# Designing an antibody Fv against a DUF3906 protein

The target is a DUF3906 domain-containing protein from Bacillota, and the sequence used here may be a single domain of it. The site combines short loops and neighbouring strands with helical surface, presenting aromatic, polar and acidic side chains.

Target sequence: MQWQEVRSIYPDQYVLLEILDSHTEDNIQFVDEVALVRAIQDPDEATKELLKCKNNNIVYHTGQEKISIELRKKPLYRSR

Starting heavy and light variable domains: VH: QVQLQQSGAELVRPGTSVKVSCKASGYTFTHYSIEWIKQRPGQGLEWIGVIDPADDSTNYNEKFRVKATLTADKSSSTAYMQLSSLTSDDSAVYFCARRDYAYWGQGTLVTVSA VL: DIVMTQAAPSVPVTPGESVSISCRSSKSLEDLFGLIWLFWFLQRPGQSPQVLIYRATNRHSGVPDRFSGSGSGTAFTLRISRVEAEDVGVYYCMQGLTLPRTFGSGTRLEIK

Modelled complex:
Amino acid sequence: MQWQEVRSIYPDQYVLLEILDSHTEDNIQFVDEVALVRAIQDPDEATKELLKCKNNNIVYHTGQEKISIELRKKPLYRSR
Amino acid sequence: QVQLQQSGAELVRPGTSVKVSCKASGYTFTHYSIEWIKQRPGQGLEWIGVIDPADDSTNYNEKFRVKATLTADKSSSTAYMQLSSLTSDDSAVYFCARRDYAYWGQGTLVTVSA
Amino acid sequence: DIVMTQAAPSVPVTPGESVSISCRSSKSLEDLFGLIWLFWFLQRPGQSPQVLIYRATNRHSGVPDRFSGSGSGTAFTLRISRVEAEDVGVYYCMQGLTLPRTFGSGTRLEIK
Repeated sequence: MQWQEVRSIYPDQYVLLEILDSHTEDNIQFVDEVALVRAIQDPDEATKELLKCKNNNIVYHTGQEKISIELRKKPLYRSR
Repeated sequence: QVQLQQSGAELVRPGTSVKVSCKASGYTFTHYSIEWIKQRPGQGLEWIGVIDPADDSTNYNEKFRVKATLTADKSSSTAYMQLSSLTSDDSAVYFCARRDYAYWGQGTLVTVSA
Repeated sequence: DIVMTQAAPSVPVTPGESVSISCRSSKSLEDLFGLIWLFWFLQRPGQSPQVLIYRATNRHSGVPDRFSGSGSGTAFTLRISRVEAEDVGVYYCMQGLTLPRTFGSGTRLEIK
């Protein structure tokens, strides 16, 4: 699926995704295509799921227009 | 249009149980958890618990863990809250709400009277 | 449990003026994704609560733009400009970061 499709189906929610296709510009990975694993109802649950993510899975919020990951840091690593 | 329709007012005796329903329409029932909130007359809001109808998982405010039991029926798109061993402290309006809080039921008045 | 504090139990206001309602949390409401899980509700007499502001600053659909939310960390404000008679009711803040959800005690808006 495209990210914009996920956003239209699950507006304003956390989702657990598998990254299927991405591209990199200037050390930033932009995710182009995903598989929806499930929606996540609660921000505390989203945090717990993110901390368990391995391989190409990611937790993201559909309020975000694009999925971008800085390649010099762990995805969504708390330091911001 | 999204709607949460609750069952009508209940007048019950101490020591009995009551079951309040919350029927959802206008959206896919399993996409959103249903939360339950208590409001005693002239008082504030207390969160009771949540049920996820996709997998029937629940989480309760510890204050209500023994008092309240939350269930959901996917076939009727209805969430239920059962209150047990009723006392006068349970007399309140009980709301259901979708977990995004954009839609609330109209409230169910439960009056526990001897 | 996160404690939500609304220090003012009531706020008097003259119609057409502006008012601010404050809410504080015992812990930051920001999650690891940078989102702030603070909600504002209005409960009019005899009605269910209705959401005004979600995630601290976002106005819910259909809510007039004279309502605005601000704040971060542990301190939050709901502003109501040009108060109208229909704004009378009790305003609650709530945190949606952790379970159990917790509400402030409410602030009643009263027309002078």

Numbering runs sequentially along each chain, without an antibody numbering scheme. All structures and changes in binding come from a computational model that evaluates predicted interfaces, and none is measured.

At the start, the heavy chain meets target Tyr10 and Gln41. The light chain's CDR-L1 loop covers target Tyr14 and nearby helical residues, while light-chain Arg55 and Arg101 form salt bridges with target Asp12 and Asp42, respectively. Each trial modifies the parent sequence, meaning the best design up to that point.

## Around the target's Gln41 and Asp42

What happens with phenylalanine in place of light-chain Leu35, alanine in place of light-chain Thr98 and glycine in place of light-chain Leu99? Predicted affinity increases, and this becomes the parent sequence. In CDR-L3, the leucine only grazes target Asp42, whereas glycine hydrogen-bonds to it through the backbone. Light-chain Ala98 remains marginal, and light-chain Phe35 in CDR-L1 keeps the contact with target His61 but loses Tyr14.

Elsewhere, light-chain Leu97 gains a backbone hydrogen bond with target Asp44, heavy-chain Arg99 bonds to the backbone of target Pro11 and Asp12, and heavy-chain His31 leaves target Tyr10. Removing a side chain may let CDR-L3 approach more closely, but this trial cannot apportion the credit.

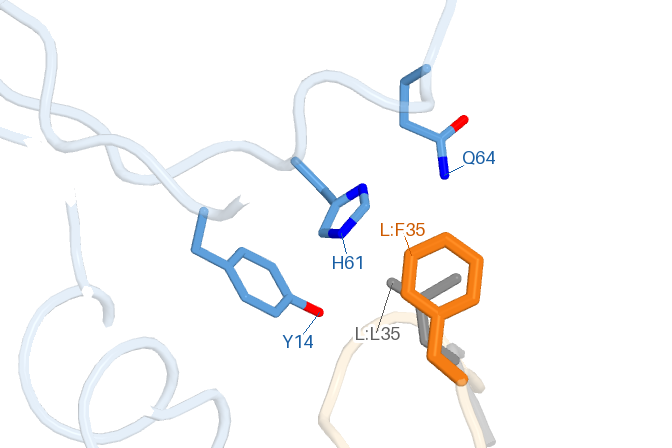
Phenylalanine in place of light-chain Leu35 near target Tyr14, His61 and Gln64, with the old side chain gray, the new one orange and target residues blue. Here and below, any dashes link polar atoms that lie close in one sampled model; the text follows the consensus of the predictions, so the two can differ.

What does leucine in place of heavy-chain Val50 do? It gives a better predicted binder and is carried forward. Valine at this CDR-H2 position hardly reaches target Gln41, but the longer leucine packs against it, and heavy-chain Asp52 gains a hydrogen bond to the same glutamine. The extra carbon probably fills a gap and helps hold that flexible side chain among its polar partners.

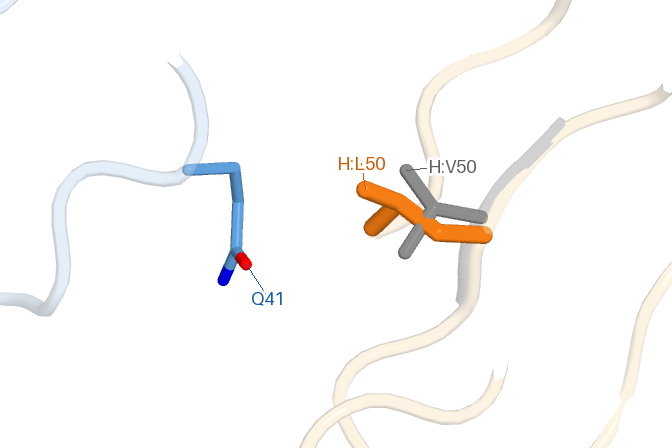
Leucine in place of heavy-chain Val50, beside target Gln41.

How does the design fare with aspartate in place of heavy-chain Thr30, glutamate in place of heavy-chain Ser33 and tryptophan in place of light-chain Leu99's replacement, Gly99? It is a far poorer predicted binder, with no reliable placement on the target, so the parent sequence stays. In the parent, heavy-chain Thr30 brushes target Tyr10, heavy-chain Ser33 hydrogen-bonds to target Gln41, and the glycine bonds to target Asp42. Crowding or added negative charge near an acidic loop could be responsible, though no substitution is isolated.

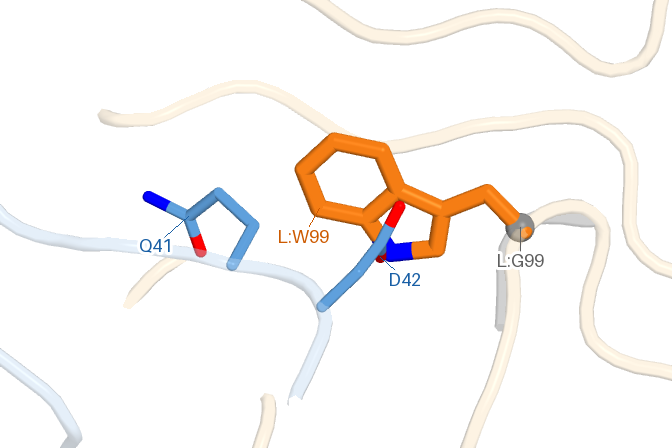
Tryptophan in place of light-chain Gly99 near target Gln41 and Asp42, with the variant laid onto the parent's pose.

## The CDR3 loops and their neighbours

What follows from serine in place of light-chain Gly96? Predicted affinity is essentially unchanged, and the substitution is not kept. Both residues make only glancing contact with target Pro43. This CDR-L3 position seems to have room for a small side chain but offers the hydroxyl no target partner.

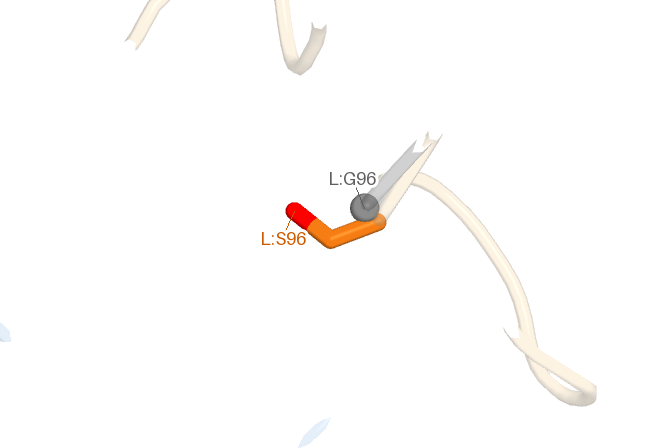
Serine in place of light-chain Gly96, with no target residue close enough to be drawn.

What is the effect of tyrosine in place of heavy-chain Arg99? Predicted affinity decreases sharply, the model finds no convincing complex, and arginine is retained. From CDR-H3, it hydrogen-bonds to the backbone of target Pro11 and Asp12, and both bonds to and packs against target Gln13. A flexible side chain ending in several hydrogen-bond donors suits a loop with exposed carbonyls. A rigid ring with a single hydroxyl probably cannot reproduce that network.

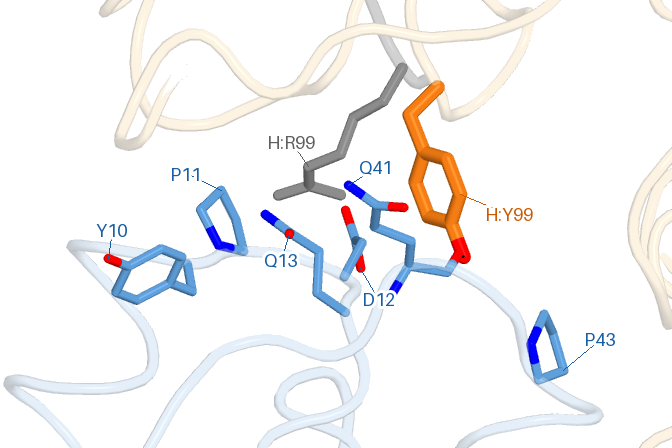
Tyrosine in place of heavy-chain Arg99, with target Tyr10, Pro11, Asp12, Gln13, Gln41 and Pro43.

What results from phenylalanine in place of light-chain Trp37, histidine in place of light-chain Ala98 and lysine in place of light-chain Gly99? The variant is a much poorer predicted binder and is set aside. Phenylalanine preserves the packing on target Tyr14 and Pro43, while histidine loses alanine's faint contact with target Asp42 and Asp44. Lysine packs on target Asp42 and forms a salt bridge, but the backbone hydrogen bond disappears.

The heavy chain's contacts shift too: its His31 trades target Ser8 and Ile9 for Tyr10, and its Ser33 gains a backbone bond to target Gln41 as its Leu50 loses that residue. The new salt bridge apparently cannot offset the combined disturbance.

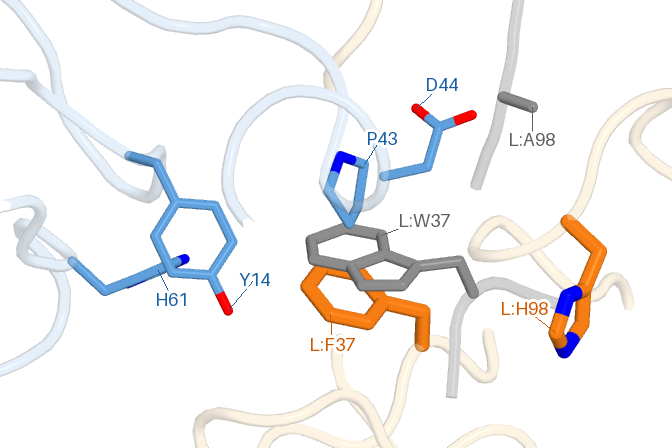
Phenylalanine in place of light-chain Trp37 and histidine in place of light-chain Ala98, with target Tyr14, Pro43, Asp44 and His61.

## Around the target's Tyr10, Tyr14 and Asp42

How does tyrosine in place of heavy-chain Ala54 affect the design? Predicted affinity increases, making this the new parent sequence. Alanine scarcely meets target Tyr10, while tyrosine extends from CDR-H2 to pack on both Ile9 and Tyr10 of the target. Heavy-chain Asp52 also gains packing on that target ring. The likely benefit is coverage of nonpolar surface that a methyl group leaves exposed.

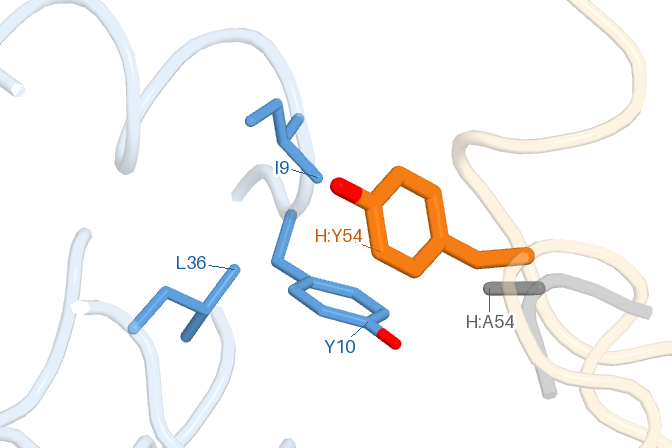
Tyrosine in place of heavy-chain Ala54, near target Ile9, Tyr10 and Leu36.

What comes of lysine in place of light-chain Phe33? The variant is about as good a predicted binder, and phenylalanine stays. The CDR-L1 ring packs on target Tyr14 and Leu50, whereas lysine keeps only Tyr14, from which light-chain Trp37 also withdraws. Lysine's methylene groups may stand in for part of the ring, although the contacts do not explain why the losses cost so little.

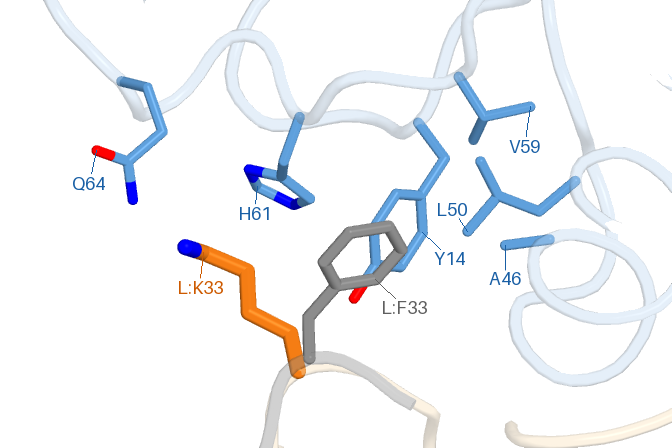
Lysine in place of light-chain Phe33, with target Tyr14, Ala46, Leu50, Val59, His61 and Gln64.

What happens with leucine in place of light-chain Gly99, restoring the starting residue? Predicted affinity decreases greatly, so glycine remains. Leucine packs on target Asp42 without making the backbone hydrogen bond, and light-chain Arg101 loses its salt bridge to that aspartate. Light-chain Trp37 also leaves target Tyr14, and a new salt bridge from light-chain Lys27 to target Asp44 does not compensate.

This substitution isolates the glycine's value in the current parent. A side chain here probably obstructs the polar partners of target Asp42 or changes the loop's shape, which also fits the variants containing tryptophan and lysine.

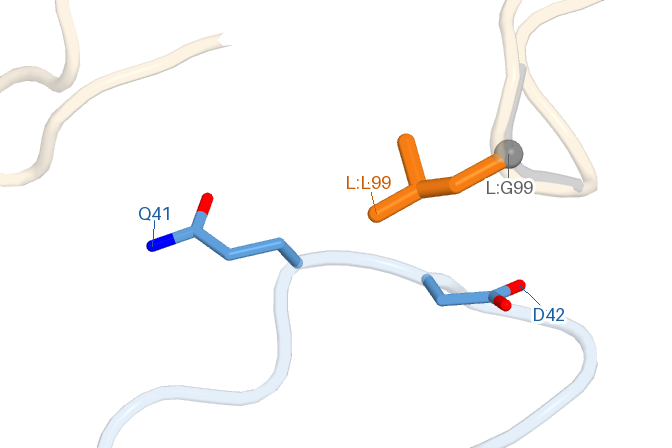
Leucine in place of light-chain Gly99, beside target Gln41 and Asp42.

How does the design respond to aspartate in place of heavy-chain His31, tyrosine in place of heavy-chain Arg99 and tyrosine in place of light-chain Phe33? A far poorer predicted binder results, lacking any dependable pose, and it is dropped. In the parent, the CDR-H1 histidine bonds to the backbone of target Ser8 and packs on target Ile9 and Pro11. The arginine holds target Pro11 through Gln13, and the phenylalanine covers target Tyr14 and Leu50. The same arginine substitution is severely damaging alone, so it could account for this result, leaving the others unjudged.

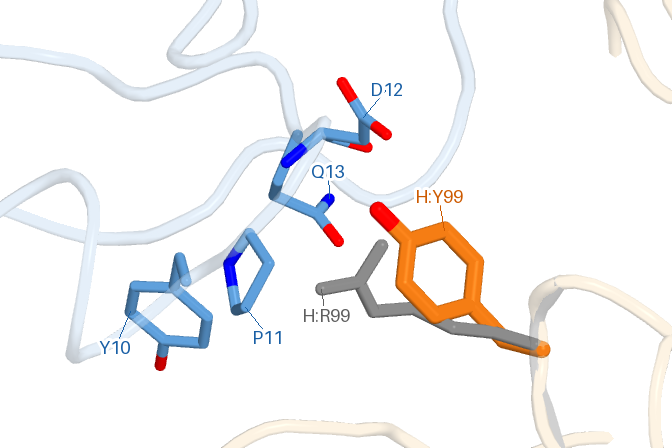
Tyrosine in place of heavy-chain Arg99 near target Tyr10, Pro11, Asp12 and Gln13, with the variant laid onto the parent's pose.

What about tyrosine in place of heavy-chain Asp55, leucine in place of heavy-chain Ser57 and proline in place of light-chain Gly99? Predicted affinity decreases steeply, and the parent sequence stands. Tyrosine turns a slight contact with target Tyr10 into packing, while leucine loses serine's tenuous contact with target Gln41. Light-chain Ala98 gains packing on target Asp44. Proline rests against target Asp42 but has no backbone NH to donate, and the hydrogen bond is gone. Given the leucine result at that position, proline is the likeliest cause, though it is not tested alone.

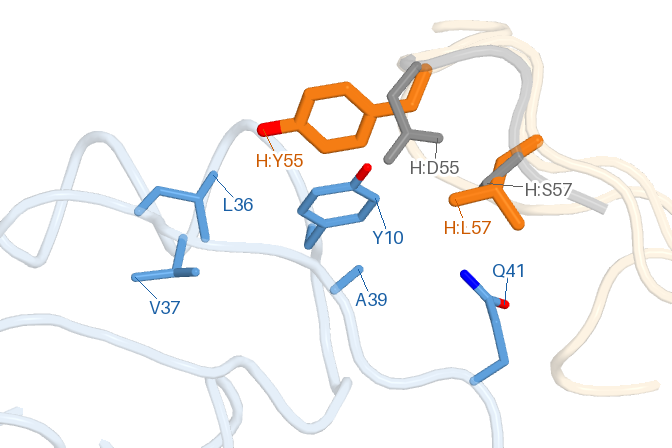
Tyrosine in place of heavy-chain Asp55 and leucine in place of heavy-chain Ser57, with target Tyr10, Leu36, Val37, Ala39 and Gln41.

What does leucine in place of heavy-chain Tyr54 change? Predicted affinity stays about level, and tyrosine is kept. Leucine gives up target Ile9 but still packs on target Tyr10. Taken with the alanine comparison, this suggests that reaching the target's ring with enough nonpolar bulk matters more than being aromatic.

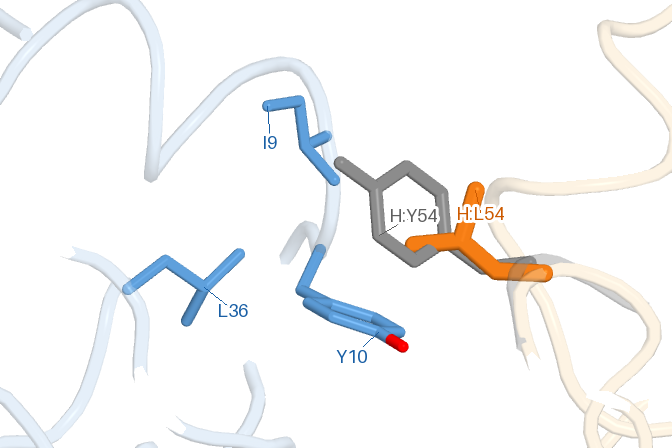
Leucine in place of heavy-chain Tyr54, near target Ile9, Tyr10 and Leu36.

## The face covered by CDR-L1

What is the outcome with alanine in place of heavy-chain Ser57, alanine in place of light-chain Phe35 and phenylalanine in place of light-chain Trp37? This is a much poorer predicted binder that the model cannot place with confidence, and it is discarded. The serine only skims target Gln41. In this parent, light-chain Phe35 packs on target Tyr14 and His61, and light-chain Trp37 on target Tyr14 and Pro43. Shrinking both rings' positions at once may remove too much cover from target Tyr14, but their separate effects are unresolved.

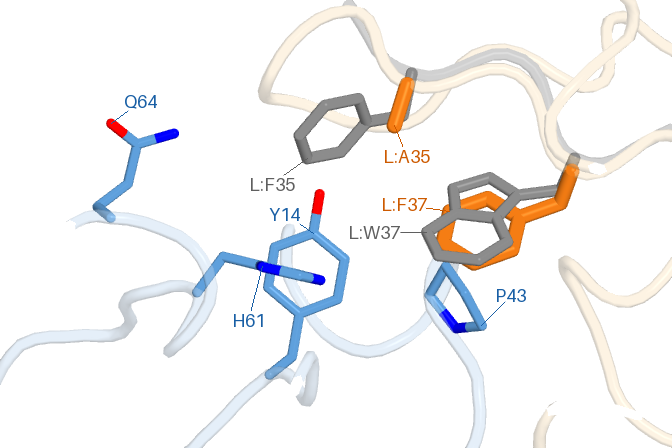
Phenylalanine in place of light-chain Trp37 and alanine in place of light-chain Phe35 near target Tyr14, Pro43, His61 and Gln64, with the variant laid onto the parent's pose.

How does phenylalanine in place of light-chain Leu32 fare? There is no appreciable change in predicted affinity, so leucine stays. The ring keeps leucine's contact with target Thr47 and adds target Leu50. This helical surface may be too exposed for extra packing to contribute much.

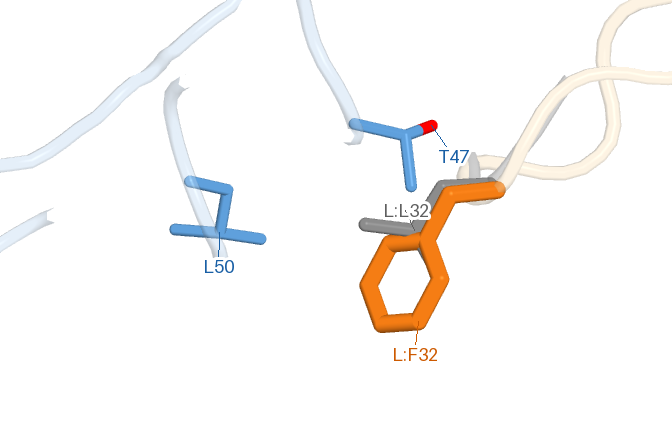
Phenylalanine in place of light-chain Leu32, against target Thr47 and Leu50.

What follows from leucine in place of light-chain Trp37? The result is a comparable predicted binder, and the parent sequence is retained. Leucine holds target Pro43 but loses target Tyr14, as does light-chain Phe35. Light-chain Leu32 moves from target Thr47 to Tyr14 and Ala46, and light-chain Phe33 gains a backbone hydrogen bond to target Tyr14. CDR-L1 seems able to compensate by rearranging. Light-chain Gly99 also loses its bond to target Asp42, so that bond alone probably does not explain glycine's advantage.

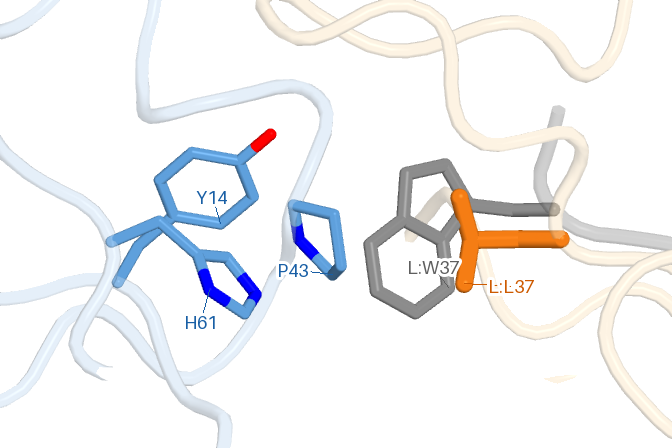
Leucine in place of light-chain Trp37, with target Tyr14, Pro43 and His61.

## The interface as a whole

The best design carries heavy-chain Leu50 and Tyr54 together with light-chain Phe35, Ala98 and Gly99. It is a far better predicted binder than the starting Fv, with a confidently modelled interface.

Its sequence: VH: QVQLQQSGAELVRPGTSVKVSCKASGYTFTHYSIEWIKQRPGQGLEWIGLIDPYDDSTNYNEKFRVKATLTADKSSSTAYMQLSSLTSDDSAVYFCARRDYAYWGQGTLVTVSA VL: DIVMTQAAPSVPVTPGESVSISCRSSKSLEDLFGFIWLFWFLQRPGQSPQVLIYRATNRHSGVPDRFSGSGSGTAFTLRISRVEAEDVGVYYCMQGLAGPRTFGSGTRLEIK

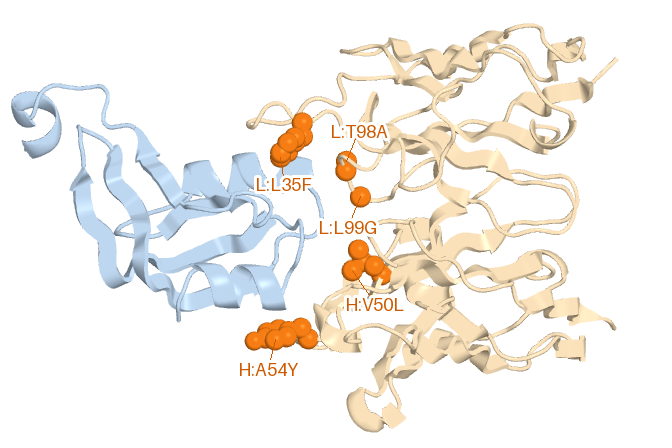
The whole final complex, with the target pale blue, the binder pale orange and side chains that differ from the start shown as orange spheres.

The predictions favor arginine at heavy-chain position 99, bonding to the target's Pro11 to Gln13 loop, and glycine at light-chain position 99, beside the salt bridge from light-chain Arg101 to target Asp42. They favor leucine at heavy-chain position 50 against target Gln41, with heavy-chain Ser33 and Asp52 supplying hydrogen bonds. At heavy-chain position 54, either tyrosine or leucine provides the bulk to cover target Tyr10.

Around target Tyr14, Pro43 and His61, the predictions favor keeping a largely nonpolar CDR-L1 surface, although light-chain positions 32, 33 and 37 each tolerate the substitution tested there alone. They argue against tyrosine at heavy-chain position 99, against adding a side chain at light-chain position 99 even when it offers a salt bridge, and, less certainly, against shrinking light-chain positions 35 and 37 together.